A phenylalanine lies exposed on a β-strand of the single-stranded DNA-binding protein from Planococcaceae. Around it, further strands present hydrophobic, polar and charged side chains, and this is the surface on which a 68-residue, three-helix minibinder is modelled. All structures and binding effects described here are computed, and none has been measured.

Target sequence: MNQVGIVGRLTKDPVTRVMNEGRVHTSFIVAISRNYKNQKGDVETDFVLCSTWGRPAHNVSKYCRKGSLVAVTGRLQSRHYDKDDGTRIYVTEVQGDQIRFLDKKKAAEEETARKQQEPQSEEDFDFQPPGTEQVNV

Starting binder: SEEVEERAMIAYLMMMRNYLYWGENKIAERMYADYAEDFSPKIQKKFKKGFKRIYKEAQALLAARASQ

The predicted pose of the binder on its target:
């Protein structure tokens, strides 16, 4: 079983890419504050990279902005980053299956403002997710 | 705090690395410019070094794939 749920706020606007075959990918980072203080009396924050495909990716790009509160349900994937000194850091990424928008009023207000101020049309990204190669554990 | 900034920086580097592996250099460069402004000068320096490193690694990876 590999299933996770997280709740937190986007640190930046989501980043969306339409692949050559038309699949939509959206990535974003969720900041999650711990519910306790450390030894210095500070509340620490965890930063979780999230990726999603298809309809959820389109919806995140349309309804979420920096500071949006979301609930993400999906699967964990282990990734690594090598520092300049060669030290390997293992970091967890979430592959989001479902994203719930907990600030729908705020997202709707942002959509309205964007339509009024941006002349470009965007995006019927009603594409299928990128294949079925999600790993079930 | 500086530890919090570093954790955020690493998450951003991994996010941008995905786009570099897809050959989306312009997207990664725009992300870098946008995200660097949020960091203290010390972390900005680490962020710049990290971005240069993942950029070089991704270009080498893509070049190797093209030769196969």
């Amino acid at each position: 079983m590999n299933q996770v749920g997280i709740v937190g706020r986007l640190t930046k606007d989501p980043v969306t890419r339409v692949m050559n075959e038309g699949r939509v990918h959206t990535s974003f980072i969720v900041a999650i504050s711990r519910n306790y203080k450390n030894q210095k009396g500070d509340v620490e924050t965890d930063f979780v990279l999230c990726s999603t495909w298809g309809r959820p990716a389109h919806n995140v790009s349309k309804y979420c902005r920096k500071g949006s509160l979301v609930a993400v349900t999906g699967r964990l994937q282990s990734r690594h980053y090598d520092k300049d000194d060669g030290t390997r850091i293992y970091v967890t990424e979430v592959q989001g299956d479902q994203i719930r928008f907990l600030d729908k009023k705020k997202a709707a207000e942002e959509e309205t403002a964007r339509k009024q101020q941006e002349p470009q049309s965007e995006e019927d990204f009603d594409f299928q997710p990128p294949g079925t190669e999600q790993v079930n554990v | 705090s500086e530890e919090v900034e570093e954790r955020a920086m690493i998450a951003y580097l991994m996010m941008m690395r995905n786009y570099l592996y897809w050959g989306e250099n312009k997207i990664a460069e725009r992300m870098y410019a946008d995200y660097a402004e949020d960091f203290s000068p010390k972390i900005q320096k680490k962020f710049k070094k990290g971005f240069k490193r993942i950029y070089k690694e991704a270009q080498a990876l893509l070049a190797a794939r093209a030769s196969q």

The binder's first helix lies across the target's F47, I29 and Y81, with the other helices touching the edges of the site. Each trial changes the parent sequence, meaning the best design so far, and is judged against it.

Trial 1 is I10V+M15L, both in helix 1. The binder's I10 rests on target Y81, and its M15 on target V15, S27, I29 and L49. The pair is expected to reduce affinity. V10 only grazes target I89 and V91, and L15 no longer reaches V15. Shorter side chains may fill the interface less well, but their effects cannot be separated here.

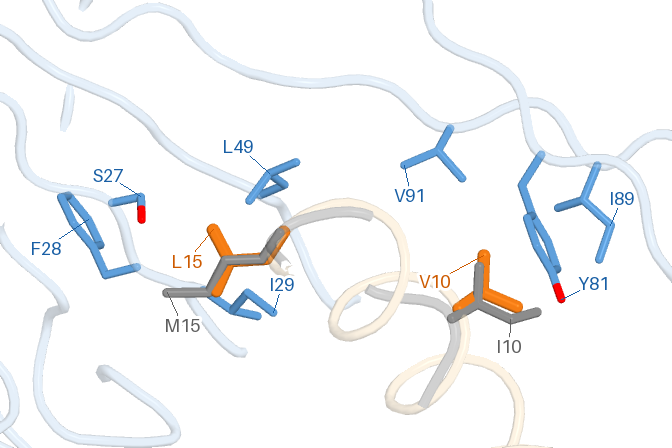
I10V+M15L near target S27, I29, L49 and Y81, with old side chains gray, new ones orange and target residues blue. The close-ups each come from a single predicted structure, whose polar contacts are dashed; some don't hold up in repeat predictions, and the text doesn't count them.

Trial 2 makes V4R near the start of helix 1, where the valine touches target F47. The result is expected to be a much stronger binder. R4 lies against both F47 and T45 and hydrogen bonds to T45. Arginine probably suits this spot because its long stem covers the ring while its tip finds a polar partner. The binder's R7 loses its salt bridge to target E44, but E3 also escapes that like charge. V4R enters the parent sequence.

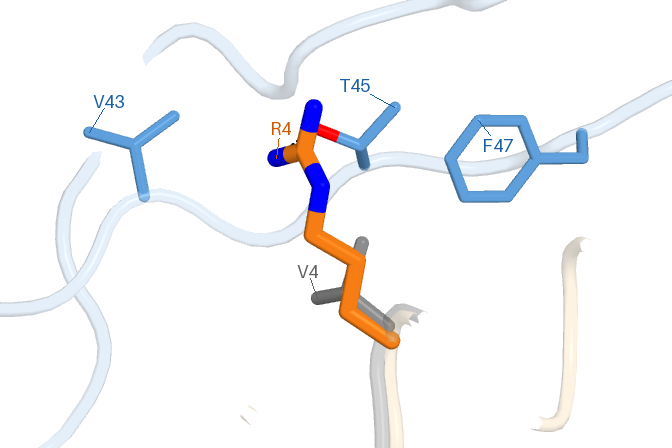
V4R beside target T45 and F47.

In trial 3, W22M replaces a tryptophan at the far end of helix 1 that contacts target R17, M19, H25 and W53. This is predicted to be very harmful. M22 retains only R17, suggesting that, in this parent, the broad ring is needed to cover the patch.

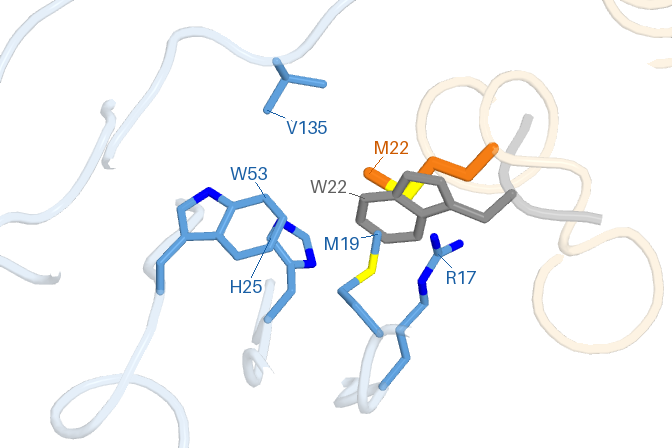
W22M with target R17, M19, H25 and W53.

Trial 4 tests Y12D. This helix 1 tyrosine hydrogen bonds to target T11 and leans on K12 and I29. The substitution is expected to hurt. D12 forms a salt bridge with K12, but the other contacts go, and the binder's M15 leaves target V15. Perhaps a carboxylate is costly so near the hydrophobic I29.

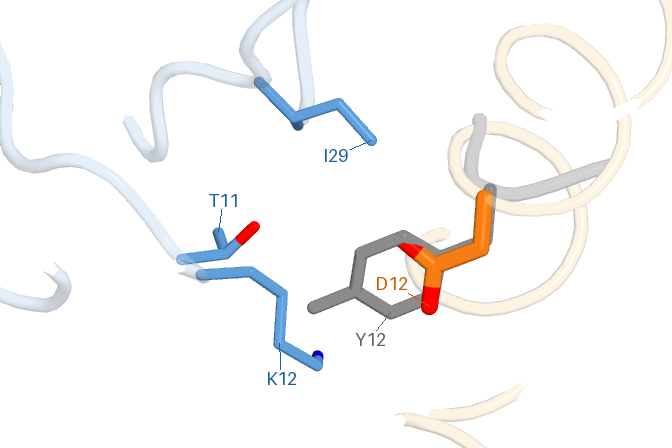
Y12D next to target T11, K12 and I29.

Trial 5, L13A, shortens a helix 1 leucine that sits against target Y81. It is expected to reduce affinity sharply. Alanine still touches Y81, so the contact partners alone do not explain the drop. Leucine may bury more of the ring or support the binder's own fold.

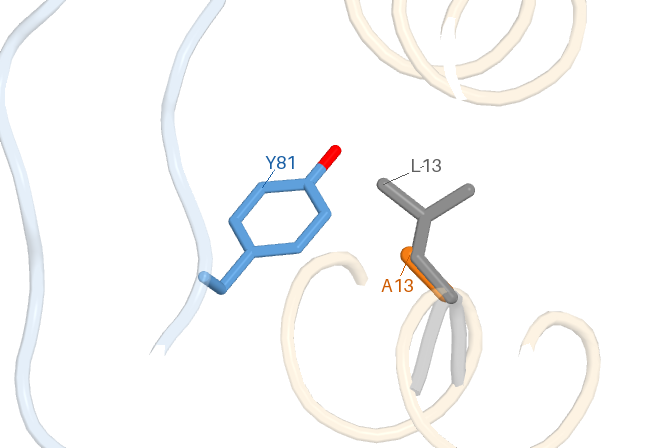
L13A against target Y81.

Trial 6 introduces A8M where helix 1 meets target F47 through an alanine. The variant is expected to be a far weaker binder. M8 still contacts F47, but the binder's R4 stops packing on target T45, R7 loses its hydrogen bond to that residue's backbone, and W22 leaves target W53. The extra bulk likely props the helix away from the sheet.

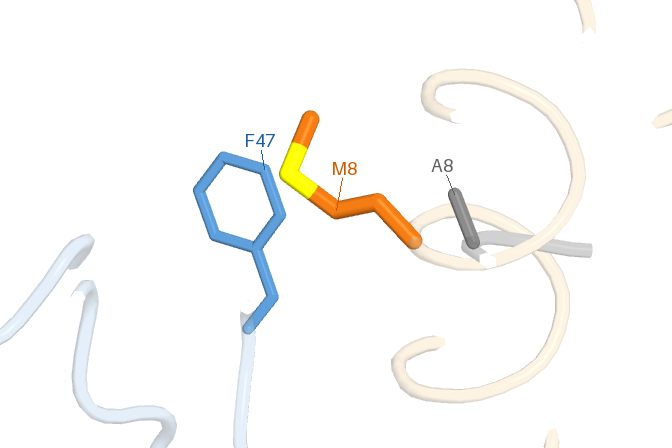
A8M facing target F47.

Trial 7 is Y19W. The binder's tyrosine, in helix 1, contacts target V15 and R17 and hydrogen bonds to S27 and the V15 backbone. This substitution is expected to enhance affinity. W19 gives up the backbone bond but keeps the one to S27, and spreads over V15, T16, R17, M19 and H25. The binder's I27 now meets target R17, while W22 lets go of it. The larger ring apparently covers more surface while still offering a hydrogen bond donor. Y19W joins V4R in the parent sequence.

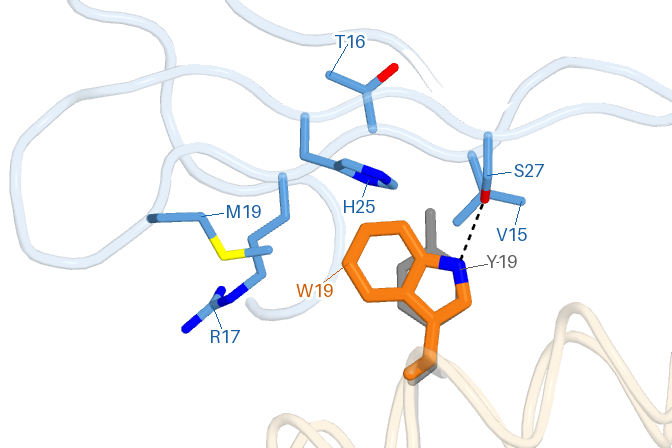
Y19W among target V15, T16, R17, M19, H25 and S27.

Trial 8 combines E6D+R30M. In helix 1, E6 makes a salt bridge with target K83, while R30 in helix 2 has no lasting target contact. Together they are predicted to be harmful. Neither new residue holds on to the target, and the binder's E3 again approaches target E44. Aspartate may be too short to reach K83, though R30M could also be responsible.

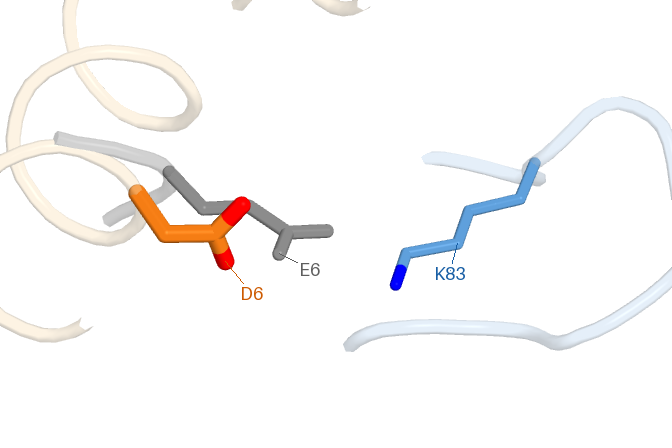
E6D near target K83.

In trial 9, N18R replaces a helix 1 asparagine that hydrogen bonds to target R79. It is predicted to be harmless, but no improvement. R18 gains a hydrogen bond to target S51 and a salt bridge to E93, yet sits near the positive R79. Attraction and repulsion plausibly cancel, and the parent sequence stays.

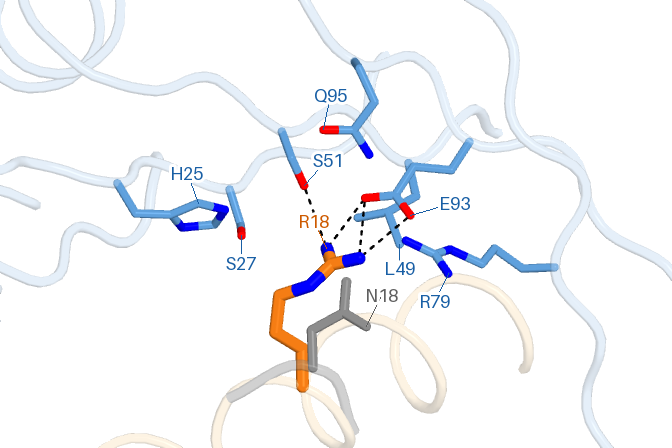
N18R with target S51, R79 and E93.

Trial 10 makes M15L alone. The binder's methionine now nestles against target S27, F28, I29 and L49. The change is expected to hurt badly. Leucine misses F28, and the binder's I27 loses target R17. Methionine's slender, flexible chain probably fits this surface better than branched leucine, which may also account for trial 1.

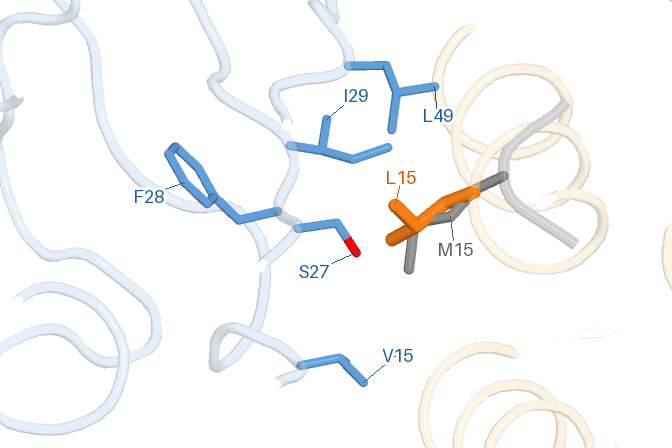
M15L among target S27, F28, I29 and L49.

Trial 11 turns to helix 3 with R53K. The arginine contacts target Y81 and K83, hydrogen bonds to Y81 and the D82 backbone, and pairs with D84. Predicted affinity is essentially unchanged, and R53 stays. Lysine keeps only the bond to D82, so the other interactions, which lie at the rim, seem to add little.

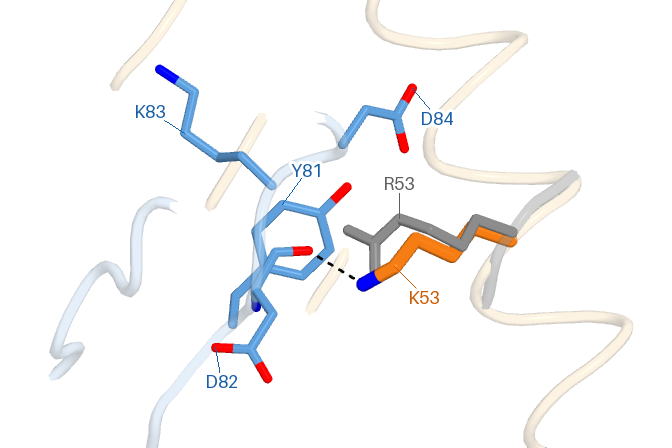
R53K alongside target Y81, D82, K83 and D84.

Trial 12 pairs A8L+M15L, replacing the alanine on target F47 and the methionine on S27, F28, I29 and L49. This design is expected to be a weaker binder. Its position on the target shifts: L8 touches F47, L15 reaches F28 but loses L49, and the binder's D34 picks up target K12. The penalty is milder than for M15L alone, perhaps because the shift partly accommodates the leucines.

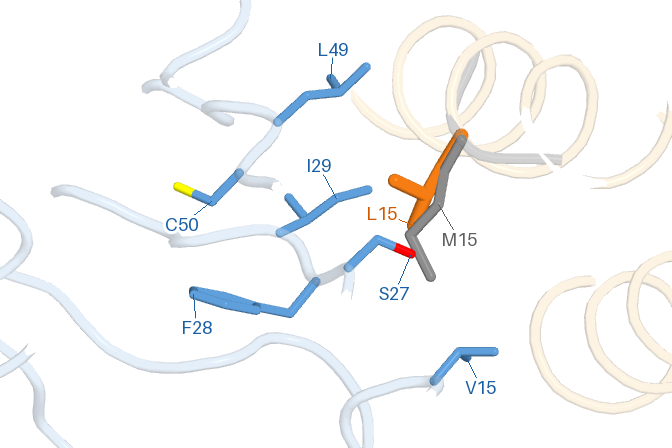
M15L with target S27, F28, I29 and L49.

Trial 13, M14Y, changes a helix 1 methionine lying on target R79, H80, Y81 and V91. It is expected to reduce affinity. Y14 trades H80 for L49, while the binder's E6, L13 and R53 lose interactions with target K83, Y81 and D82, respectively. The rigid ring seems to unsettle the packing along this stretch.

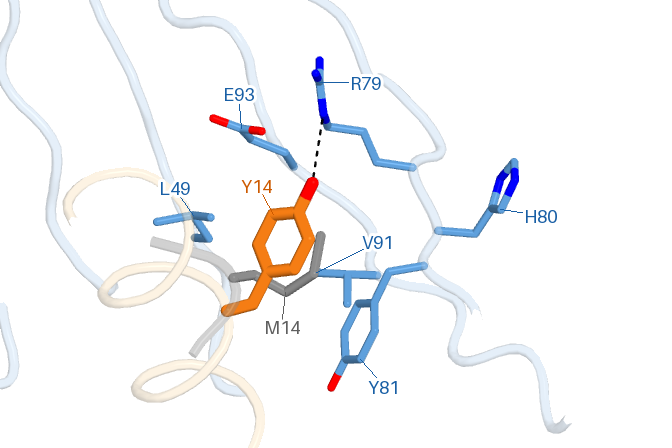
M14Y near target L49, R79, H80, Y81 and V91.

Trial 14 applies R30Y to the helix 2 arginine that has no regular partner on the target. The substitution is predicted to be strongly harmful. Y30 touches V135 in the target's tail, outside the main site. That contact does not explain the loss, and the arginine may matter for its charge or for the binder's structure.

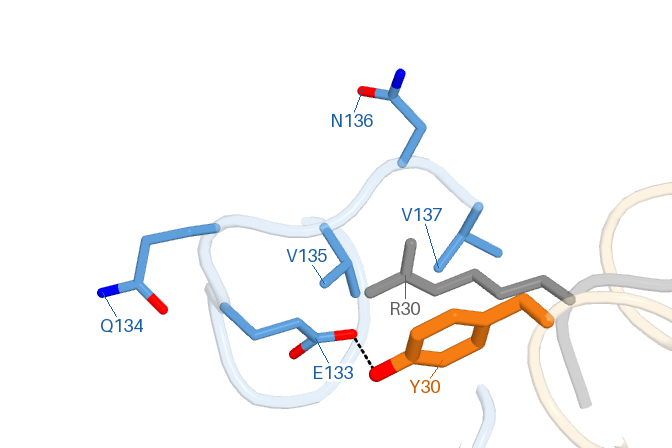
R30Y beside target V135 and its neighbors.

Trial 15 is A11G+R30L, changing a helix 1 alanine that rests on target I29 together with the same arginine. The pair is expected to hurt severely. No binding arrangement is modelled with confidence, so new contacts cannot be assigned. Glycine removes a methyl group and can loosen a helix, but the loss of R30 might be enough by itself.

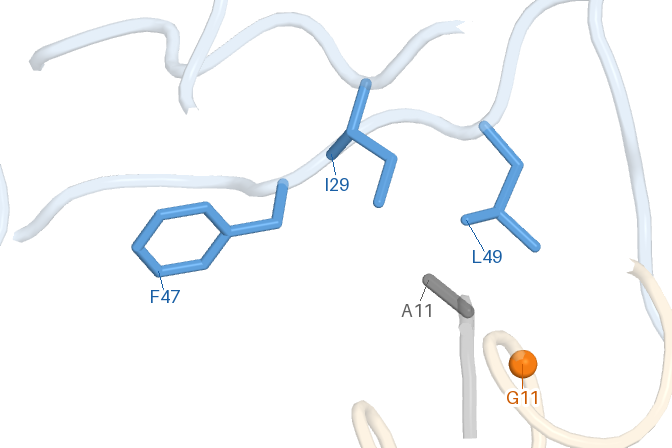
A11G near target I29, F47 and L49.

In trial 16, Y12G removes the side chain that meets target T11, K12 and I29. Affinity is expected to stay about level, and the tyrosine is retained. G12 scarcely brushes I29, but the binder's Y35 now packs there and D34 makes a backbone hydrogen bond with target K12. Neighbors may be compensating. This suggests that Y12D suffered more from the added aspartate than from the missing ring.

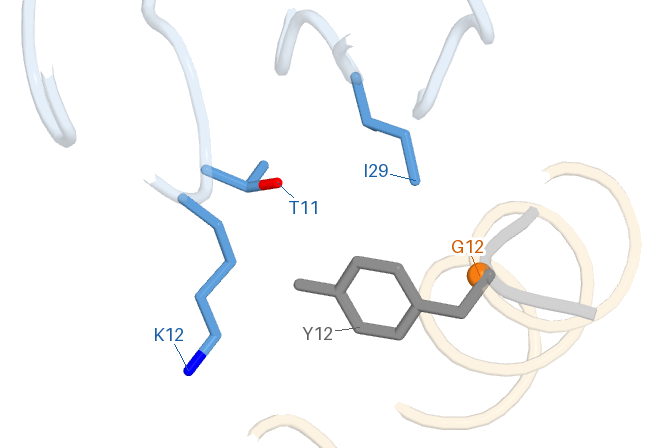
Y12G with target T11, K12 and I29.

Trial 17 reverses a charge in helix 3 with K49E, where the lysine only skims target D84. This is predicted to be neutral and is not carried forward. E49 is just as marginal a contact, probably too exposed to solvent for its charge to count.

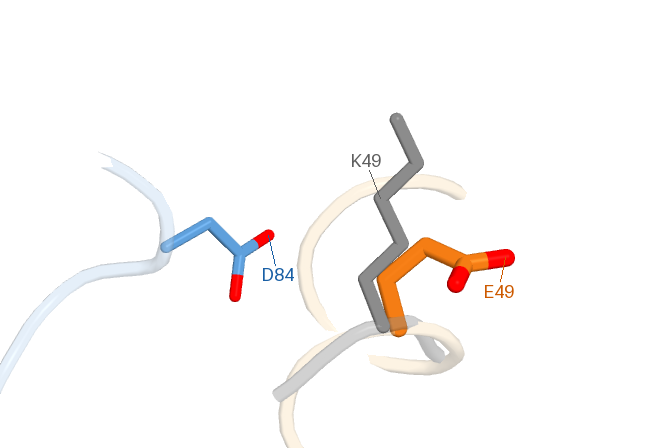
K49E near target D84.

Trial 18 makes R7G in helix 1. The arginine lies on target F47 and hydrogen bonds to the T45 backbone. A large reduction in affinity is expected. Glycine loses the bond and hardly reaches F47, likely removing an anchor while making the helix more flexible.

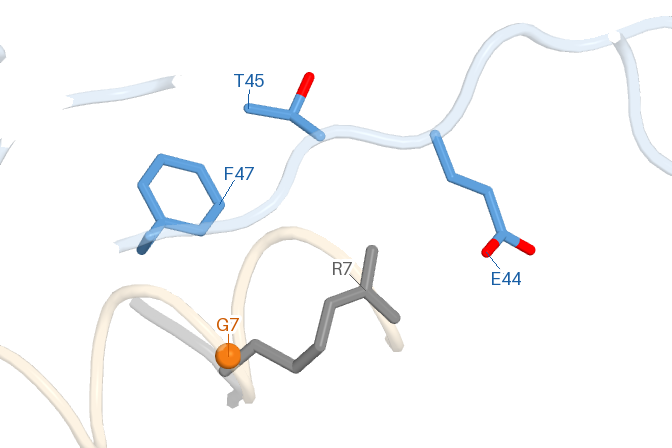
R7G by target E44, T45 and F47.

Trial 19 combines W22M+A33L. The binder's W22 currently contacts target M19, H25 and W53, while A33 in helix 2 has no persistent target contact. The pair is predicted to be helpful. M22 keeps M19 and H25, L33 stays off the target, and the binder's N18 gains a hydrogen bond to target E93. Unlike in trial 3, the binder's W19 now covers part of this patch, which may make W22 dispensable, or L33 may stabilize the binder. Neither substitution was tested alone in this parent, and both are kept.

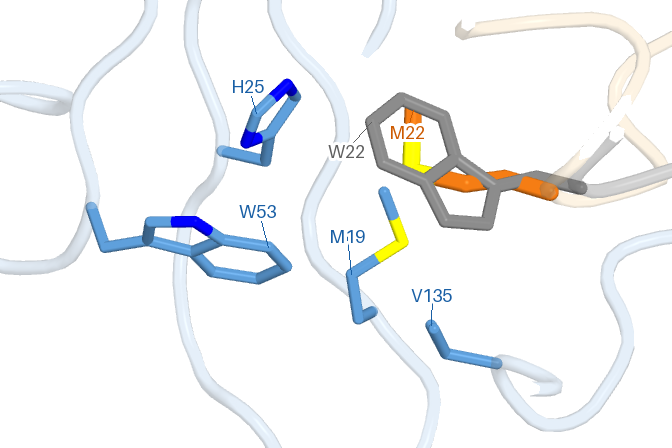
W22M with target M19, H25 and W53.

The best design overall carries V4R+Y19W+W22M+A33L. It is expected to be a much stronger binder than the starting design, and its interface is modelled with confidence.

Final binder: SEEREERAMIAYLMMMRNWLYMGENKIAERMYLDYAEDFSPKIQKKFKKGFKRIYKEAQALLAARASQ

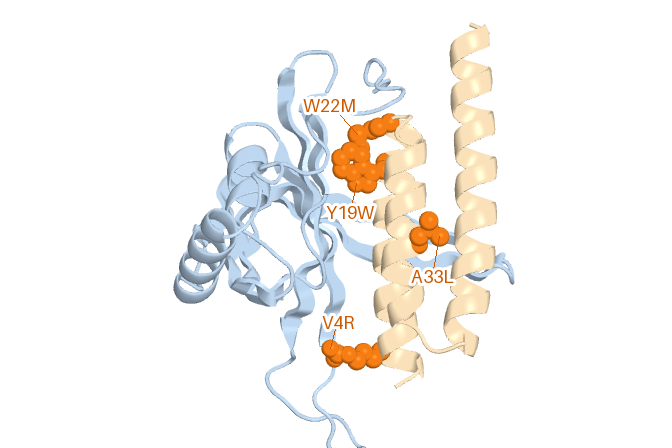
The final complex, with the target pale blue, the binder pale orange and side chains that differ from the start as orange spheres.

For this target, the predictions favor a closely seated first helix held at both ends. At target F47 and T45, they favor arginines at binder positions 4 and 7, combining nonpolar packing with hydrogen bonds, and a small alanine at 8. In the middle, they favor flexible methionines at 14 and 15, against target Y81 and V91 and against I29 and L49, with leucine at 13. At the far end, tryptophan at 19 suits the patch around target V15, R17 and S27. Methionine at 22 is favored only in the company of W19 and L33.

The models argue against bulk at binder position 8, aspartate at 12, tyrosine at 14, leucine at 15, and trimming R7 or L13. Keeping E6, I10 and A11 is prudent, although each was changed only in a pair. Every design that replaced R30 is predicted to bind less well, despite its lack of steady target contacts. Positions 12, 18, 49 and 53 each tolerate a substitution, and a new salt bridge does not by itself ensure a gain in predicted affinity.